An arginine stands on a strand near the end of our target, serine acetyltransferase, offering a charged tip for salt bridges and a long stalk for packing. Around it lie a patch of valine and isoleucine side chains, several lysines, and stretches of accessible backbone. We will follow an 88-residue minibinder as it is mutated against this surface. None of these binders has been made or assayed, so every structure and every effect on binding is a computed prediction.

Here is the target: MIPYQADIGEGTIIGYQGIGVVIHKRCVIGRNCHIAQNVTMGGTSDLYEVPILGDNVSVGAGANIIGAVHVGNNVKIGAGAVVIRDIPNNCIAVGVPARIIKKE

And here is the starting binder: SHKRRGGMVEFTAGGYEFIVYILDDDDYVFEFKDKNGKPRNILFNSKTKKLEYKSVDDDDSSIDLDINDPKVRKLLEDAIKKFFKIIQ

Structure prediction before any mutation:
Amino acid sequence: MIPYQADIGEGTIIGYQGIGVVIHKRCVIGRNCHIAQNVTMGGTSDLYEVPILGDNVSVGAGANIIGAVHVGNNVKIGAGAVVIRDIPNNCIAVGVPARIIKKE
Amino acid sequence: SHKRRGGMVEFTAGGYEFIVYILDDDDYVFEFKDKNGKPRNILFNSKTKKLEYKSVDDDDSSIDLDINDPKVRKLLEDAIKKFFKIIQ
Repeated sequence: MIPYQADIGEGTIIGYQGIGVVIHKRCVIGRNCHIAQNVTMGGTSDLYEVPILGDNVSVGAGANIIGAVHVGNNVKIGAGAVVIRDIPNNCIAVGVPARIIKKE
Repeated sequence: SHKRRGGMVEFTAGGYEFIVYILDDDDYVFEFKDKNGKPRNILFNSKTKKLEYKSVDDDDSSIDLDINDPKVRKLLEDAIKKFFKIIQ
């Protein structure tokens, strides 16, 4: 389910025709991102804010990005990761809950 | 033996327990705890065969793992071989 209201930047690819992908209508996804299958980008019941992704972000299969989370530019999110806190630019985030491993 | 859970693969190699996280562009993060219990993370690209040691963002340890040490290379080669055998 990918609502038409979501702001998805130019060049972003949603793999496997978006199978299992759930993106909240208020989400923002930047340019040249790659969203794999079974990815969830959603809010929490307590917060209006929803995930915002920068440019050149890859989100691995089965990852969940939940809540008022800003993901920076040039980030790789590992398969199955659960992202509940902001991720700076140029980082790798893996695990449950996701932790930051520097890209550069 | 090994264990798969939520996009990660766990197994033992060389007496260490590894967790491997799958990324985009043929990248993989191999994680293990060293003899002092410190998490060590290595980025491996399966096309280029490149290995890079990566520090954790909030890591207070000062000493990087020397991936050119023959013992470290052997451990990582064994772990990589085991991982790809598991997922084939």

In the starting model, the binder's third strand lies along the target. Its Ile22 pairs backbone with target Ala79, its Tyr21 covers target Val94 and Gly95, and its Leu23 rests on target Ile92. Binder Asp25 and Asp27 form salt bridges to target Lys76, while binder Tyr21, Glu31 and Asn41 surround our arginine, Arg99. Each variant is built on the running best, which for now is this design.

Relative to the running best, L23M/E31L is predicted to bind far worse. The binder trades the leucine on target Ile92 for a more flexible methionine, and its fourth strand gives up the charge that paired with target Arg99. No reliable bound arrangement emerges, so we cannot inspect new contacts or divide the blame.

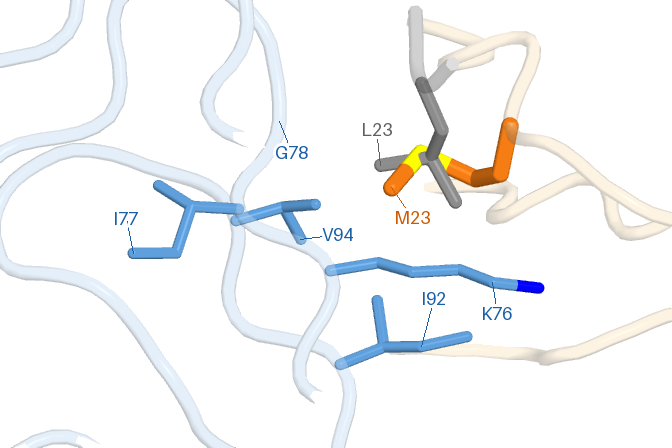
L23M near target Lys76, Ile92 and Val94, with the old side chain in gray, the new one in orange and target residues in blue. Dashes in these pictures mark polar contacts in a single prediction; the description keeps to bonds found in a majority of the models.

Computationally, the binder carrying E31Q/K54H compares unfavorably with the running best. Glutamine keeps the shape of binder Glu31 but cannot form its salt bridge to target Arg99. Histidine replaces a loop lysine that lay against target Ile101 and hydrogen-bonded to the backbone of Lys103. Either loss could matter, but the binder's placement is too uncertain to tell.

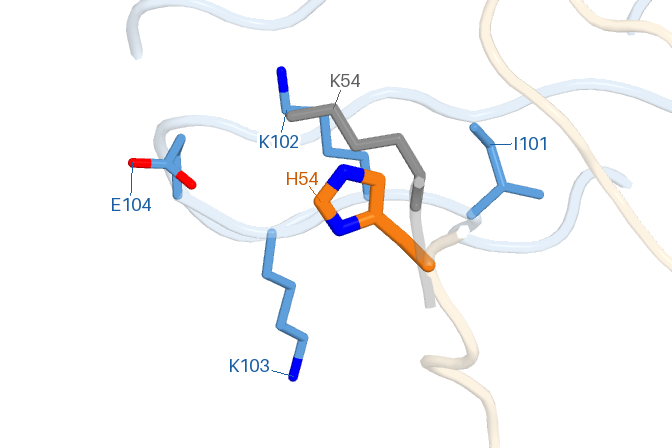
K54H beside target residues Ile101 through Glu104.

With G7L/N41E, affinity for the target is expected to fall sharply. Binder Gly7, in a loop, only grazed target Ala79 and Gly80, whereas Asn41, on the fifth strand, hydrogen-bonded to target Arg99 and touched Ile101. You might expect glutamate to suit an arginine, yet the model settles on no convincing complex. The cost could equally come from replacing a flexible glycine.

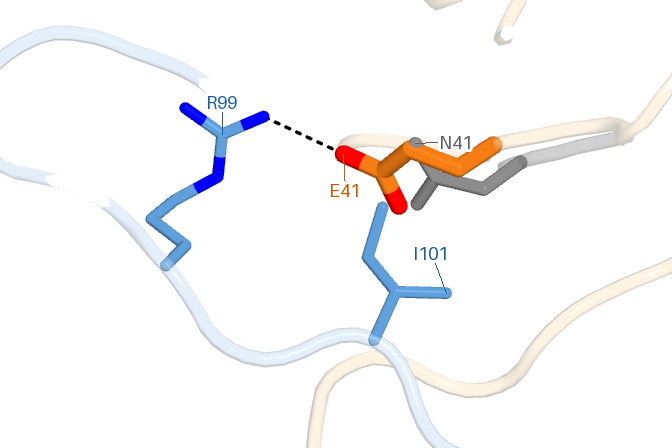
N41E with target Arg99 and Ile101.

Once D27E/D57T is introduced, the binder is predicted to hold the target about as before. Binder Glu27 preserves the salt bridge to target Lys76 and also leans against it. Thr57 drops the binder loop's backbone pairing with target Ile100, and binder Asp24 loses a backbone hydrogen bond to Lys76. Gains and losses may cancel, and we keep the starting design.

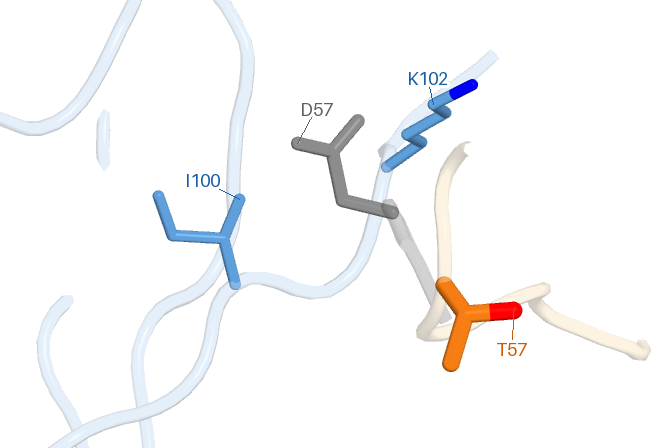
D57T with target Ile100 and Lys102.

Incorporating D27R/N41H is expected to reduce affinity. Binder Arg27 puts a positive charge beside target Lys76, where a salt bridge used to be. Binder His41 still touches target Ile101 but has no hydrogen bond to Arg99, and binder Asp24 lets go of target His34, Ser58 and Lys76. Repulsion is a plausible contributor.

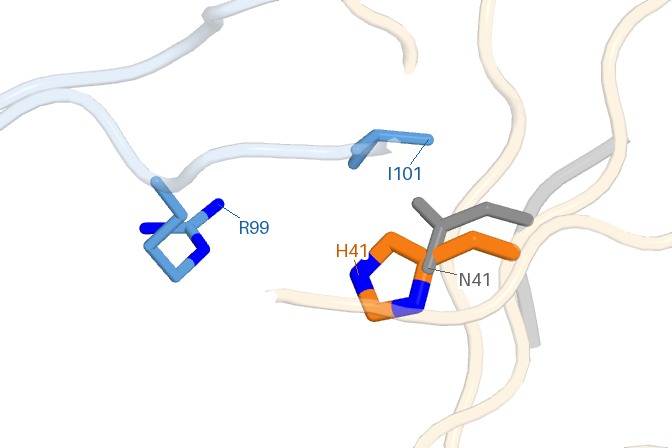
N41H with target Arg99 and Ile101.

Compared with the running best, Y21I/I22Y is predicted to bind worse. Binder position 22 keeps its bond to target Ala79, as a backbone interaction can with a different side chain. Binder Ile21 reaches target Gly78 and Val94, but gives up the tyrosine's contact with Gly95 and its hydrogen bond to Arg99. A flat ring may fit better over glycine.

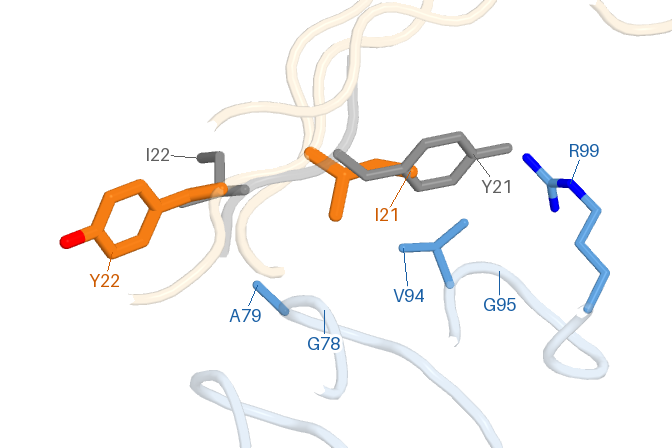
Y21I/I22Y among target Gly78, Ala79, Val94, Gly95 and Arg99.

With L23Q/D57E, the computed affinity drops steeply. A polar amide replaces the binder leucine on target Ile92, and the loop residue that paired with target Ile100 grows longer. There is no trustworthy pose to examine. Both variants that replace Leu23 fare badly, which suggests that it matters, although neither changes it alone.

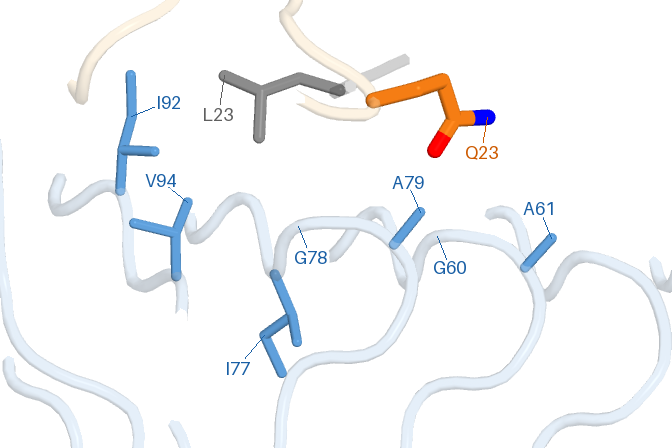
L23Q near target Ile77, Gly78, Ile92 and Val94.

Once Y53N/S55V is in place, the binder is predicted to grip the target more tightly. Binder position 53 makes no lasting contact before or after. Ser55 merely brushed the target, but Val55 pairs backbone with target Lys102, perhaps because a branched valine favors an extended chain. Binder Val29, Asn41 and Lys54 gain packing against target Val94, Arg99 and Lys103 respectively, though binder Asp24 loses hydrogen bonds. This becomes the running best.

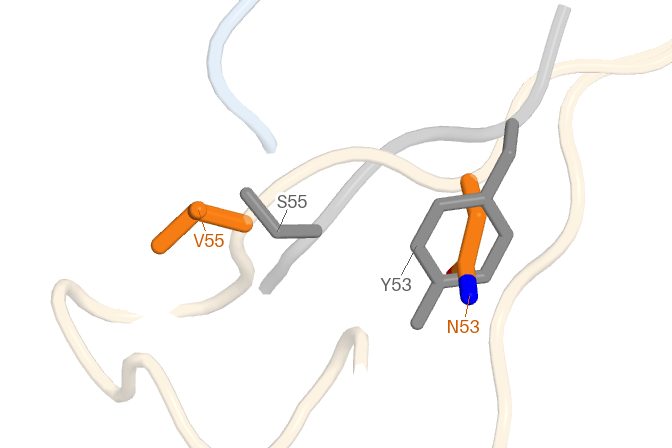
Y53N/S55V, with no target residue near enough to be drawn.

Incorporating G6L/D24Q is expected to cut affinity severely. Binder Gly6 had a backbone hydrogen bond to target Gly80, which leucine only leans on. Binder Gln24 engages target His34, Ser58, Val59 and Gly60, where aspartate was hardly involved, but binder Val29 and Asn41 lose packing elsewhere. New local contacts may come at the expense of the overall fit.

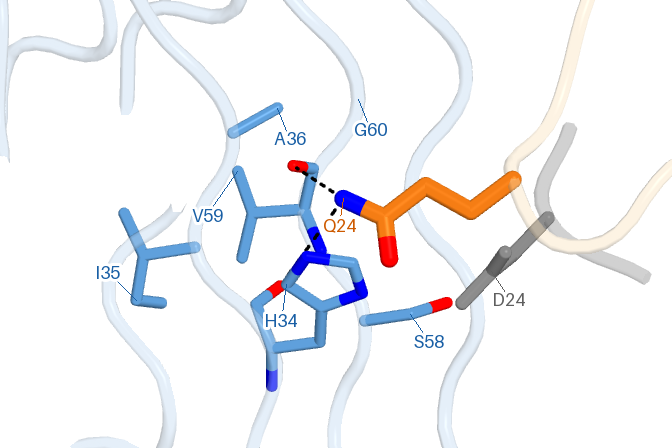
D24Q with target His34, Ser58, Val59 and Gly60.

The binder carrying D24S/D57V is computed to bind less well than the running best. Binder Ser24 finds no stable partner. Binder Val57 retains the backbone pairing with target Ile100 and touches Lys102, but lacks the aspartate's additional hydrogen bond and its contact with Arg99. Binder Asp58 also loses a salt bridge to target Lys102. Removing acids may be costly against so basic a surface.

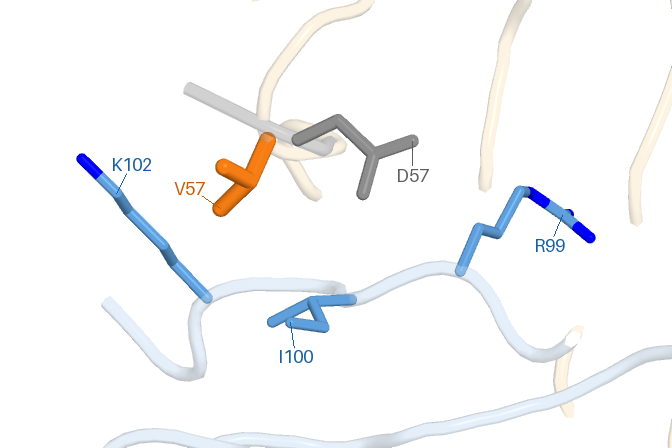
D57V with target Arg99, Ile100 and Lys102.

With P39E/N41W, affinity is expected to increase. On the binder's fifth strand, a proline with no steady contact becomes a glutamate that forms a salt bridge to target Arg99. Binder Trp41 lies against that arginine, giving up the asparagine's hydrogen bond. Binder Asp57 also gains a bridge to Arg99, while Glu31 loses its own. An aromatic face with acids nearby is a familiar setting for arginine and may explain the gain. We carry both mutations forward.

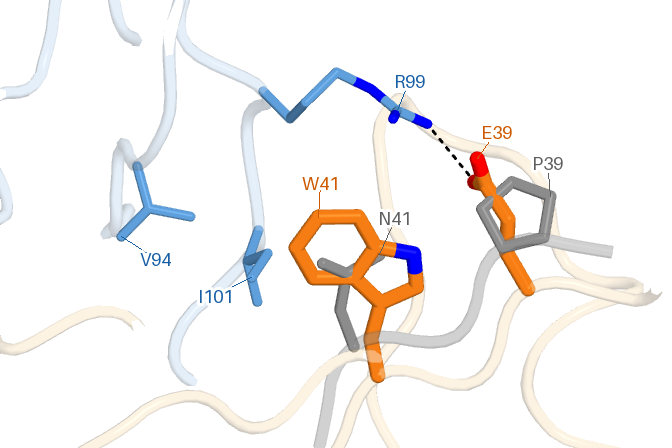
P39E/N41W with target Val94, Arg99 and Ile101.

Once D27E/K54L is added, the modelled binder holds the target more tightly. Binder Glu27 maintains the bridge to target Lys76. Binder Leu54 exchanges the lysine's hydrogen bonds to target backbone for packing across Ile92, Ile101, Lys102 and Lys103. Meanwhile binder Trp41 reaches target Val94, binder Glu52 bridges to target Lys103, and binder Val55 regains its backbone pairing. Since D27E appeared earlier in a neutral variant, the leucine is a tempting explanation, but it is never tested alone. Both join the running best.

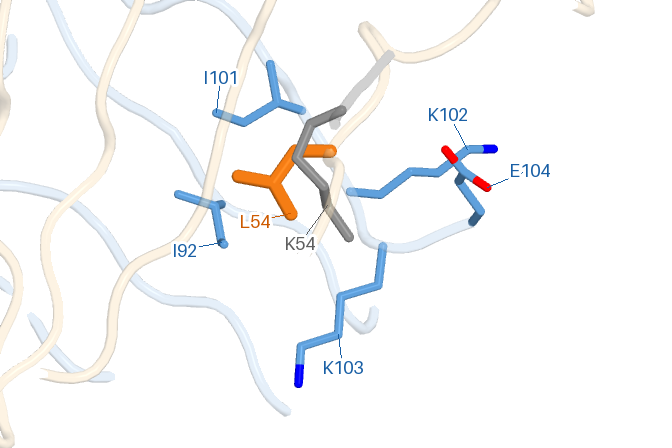
K54L with target Ile92 and Ile101 through Glu104.

Incorporating V55W/D64Y is predicted to reduce affinity greatly. Binder Trp55 keeps the backbone bond to target Lys102 and adds contact with Lys103, while binder Tyr64 replaces an awkward negative charge near target Glu104 with packing. Binder Trp41 does slip off target Val94, but the contacts do not really explain so large a loss.

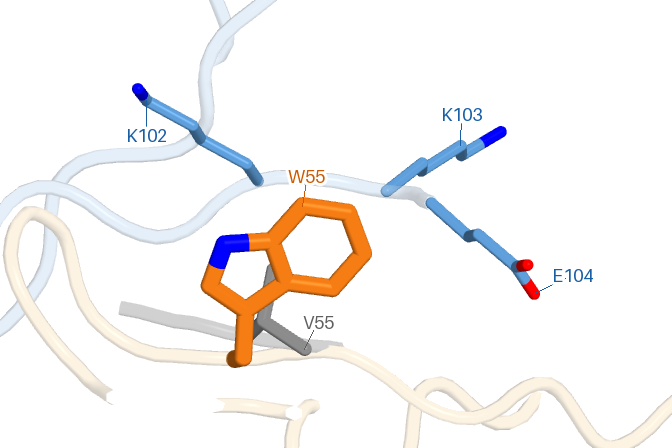
V55W with target Lys102, Lys103 and Glu104.

Relative to the running best, W41M/L43Y is expected to bind much worse. Where the binder's tryptophan spanned target Val94, Arg99 and Ile101, methionine reaches only Ile101. Binder Leu43 was marginal, and tyrosine there finds no steady contact. Binder Tyr21 and Glu31 recover polar bonds to Arg99, apparently too little to replace the broad ring.

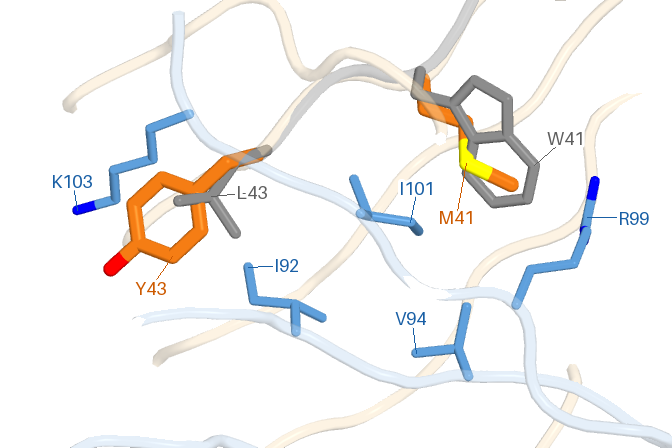
W41M/L43Y near target Ile92, Val94, Arg99 and Ile101.

Computationally, the binder carrying Y21Q/E52D falls short of the running best. Binder Asp52 preserves both the packing and the salt bridge with target Lys103. Binder Gln21 touches target Val94 but leaves Gly95, so the missing ring is the likelier cause.

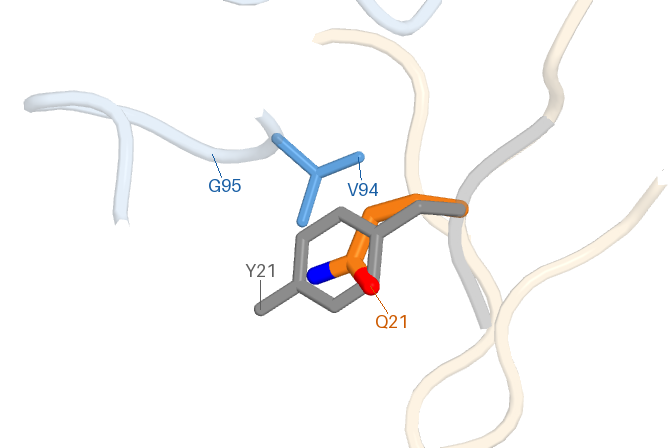
Y21Q with target Val94 and Gly95.

With Y21W/N53R, affinity is predicted to decrease. Binder Trp21 covers target Val94 and Gly95 as tyrosine did, and binder Arg53 turns a glancing contact into a salt bridge with target Glu104. Binder Asp24 comes away from target Ser58, but the contacts offer no clear reason for the result.

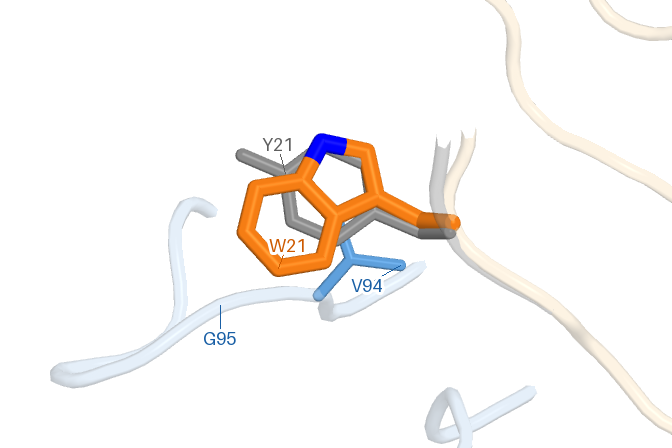
Y21W with target Val94 and Gly95.

The best design overall therefore carries D27E/P39E/N41W/Y53N/K54L/S55V. It is predicted to bind far better than the start, with a confidently modelled interface.

Here is its sequence: SHKRRGGMVEFTAGGYEFIVYILDDDEYVFEFKDKNGKERWILFNSKTKKLENLVVDDDDSSIDLDINDPKVRKLLEDAIKKFFKIIQ

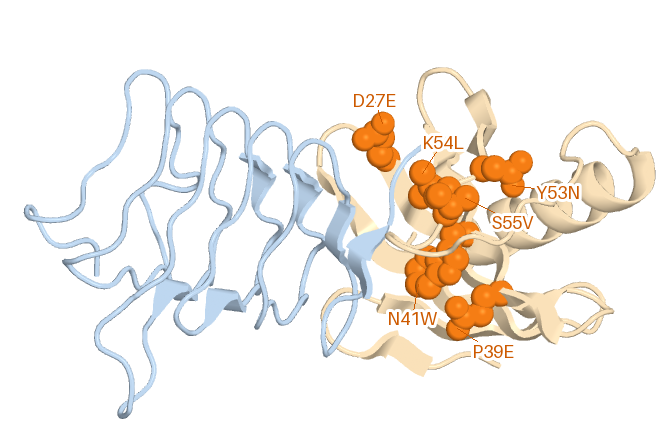
The whole final complex, with the target in pale blue, the binder in pale orange and side chains that differ from the start as orange spheres.

So what does this target want? Remembering that the mutations came in pairs, the predictions favor a binder that pairs backbone through positions 22, 55 and 57 with target Ala79, Lys102 and Ile100. They favor close packing between those anchors: tyrosine at binder position 21 over target Val94 and Gly95, leucines at 23 and 54 against target Ile92, and tryptophan at 41 across target Val94, Arg99 and Ile101, with a compact valine at 55. Around that core, they favor acids at binder positions 27, 39, 52 and 57, facing target Lys76, Arg99, Lys103 and Lys102 respectively.

They argue against a positive charge beside target Lys76, against replacing binder Tyr21, Leu23 or Asp24, and, more tentatively, against filling the binder's early loop glycines with leucine. Nor do they reward bulk for its own sake, since a larger side chain can touch more of the target in a design that is predicted to bind less well.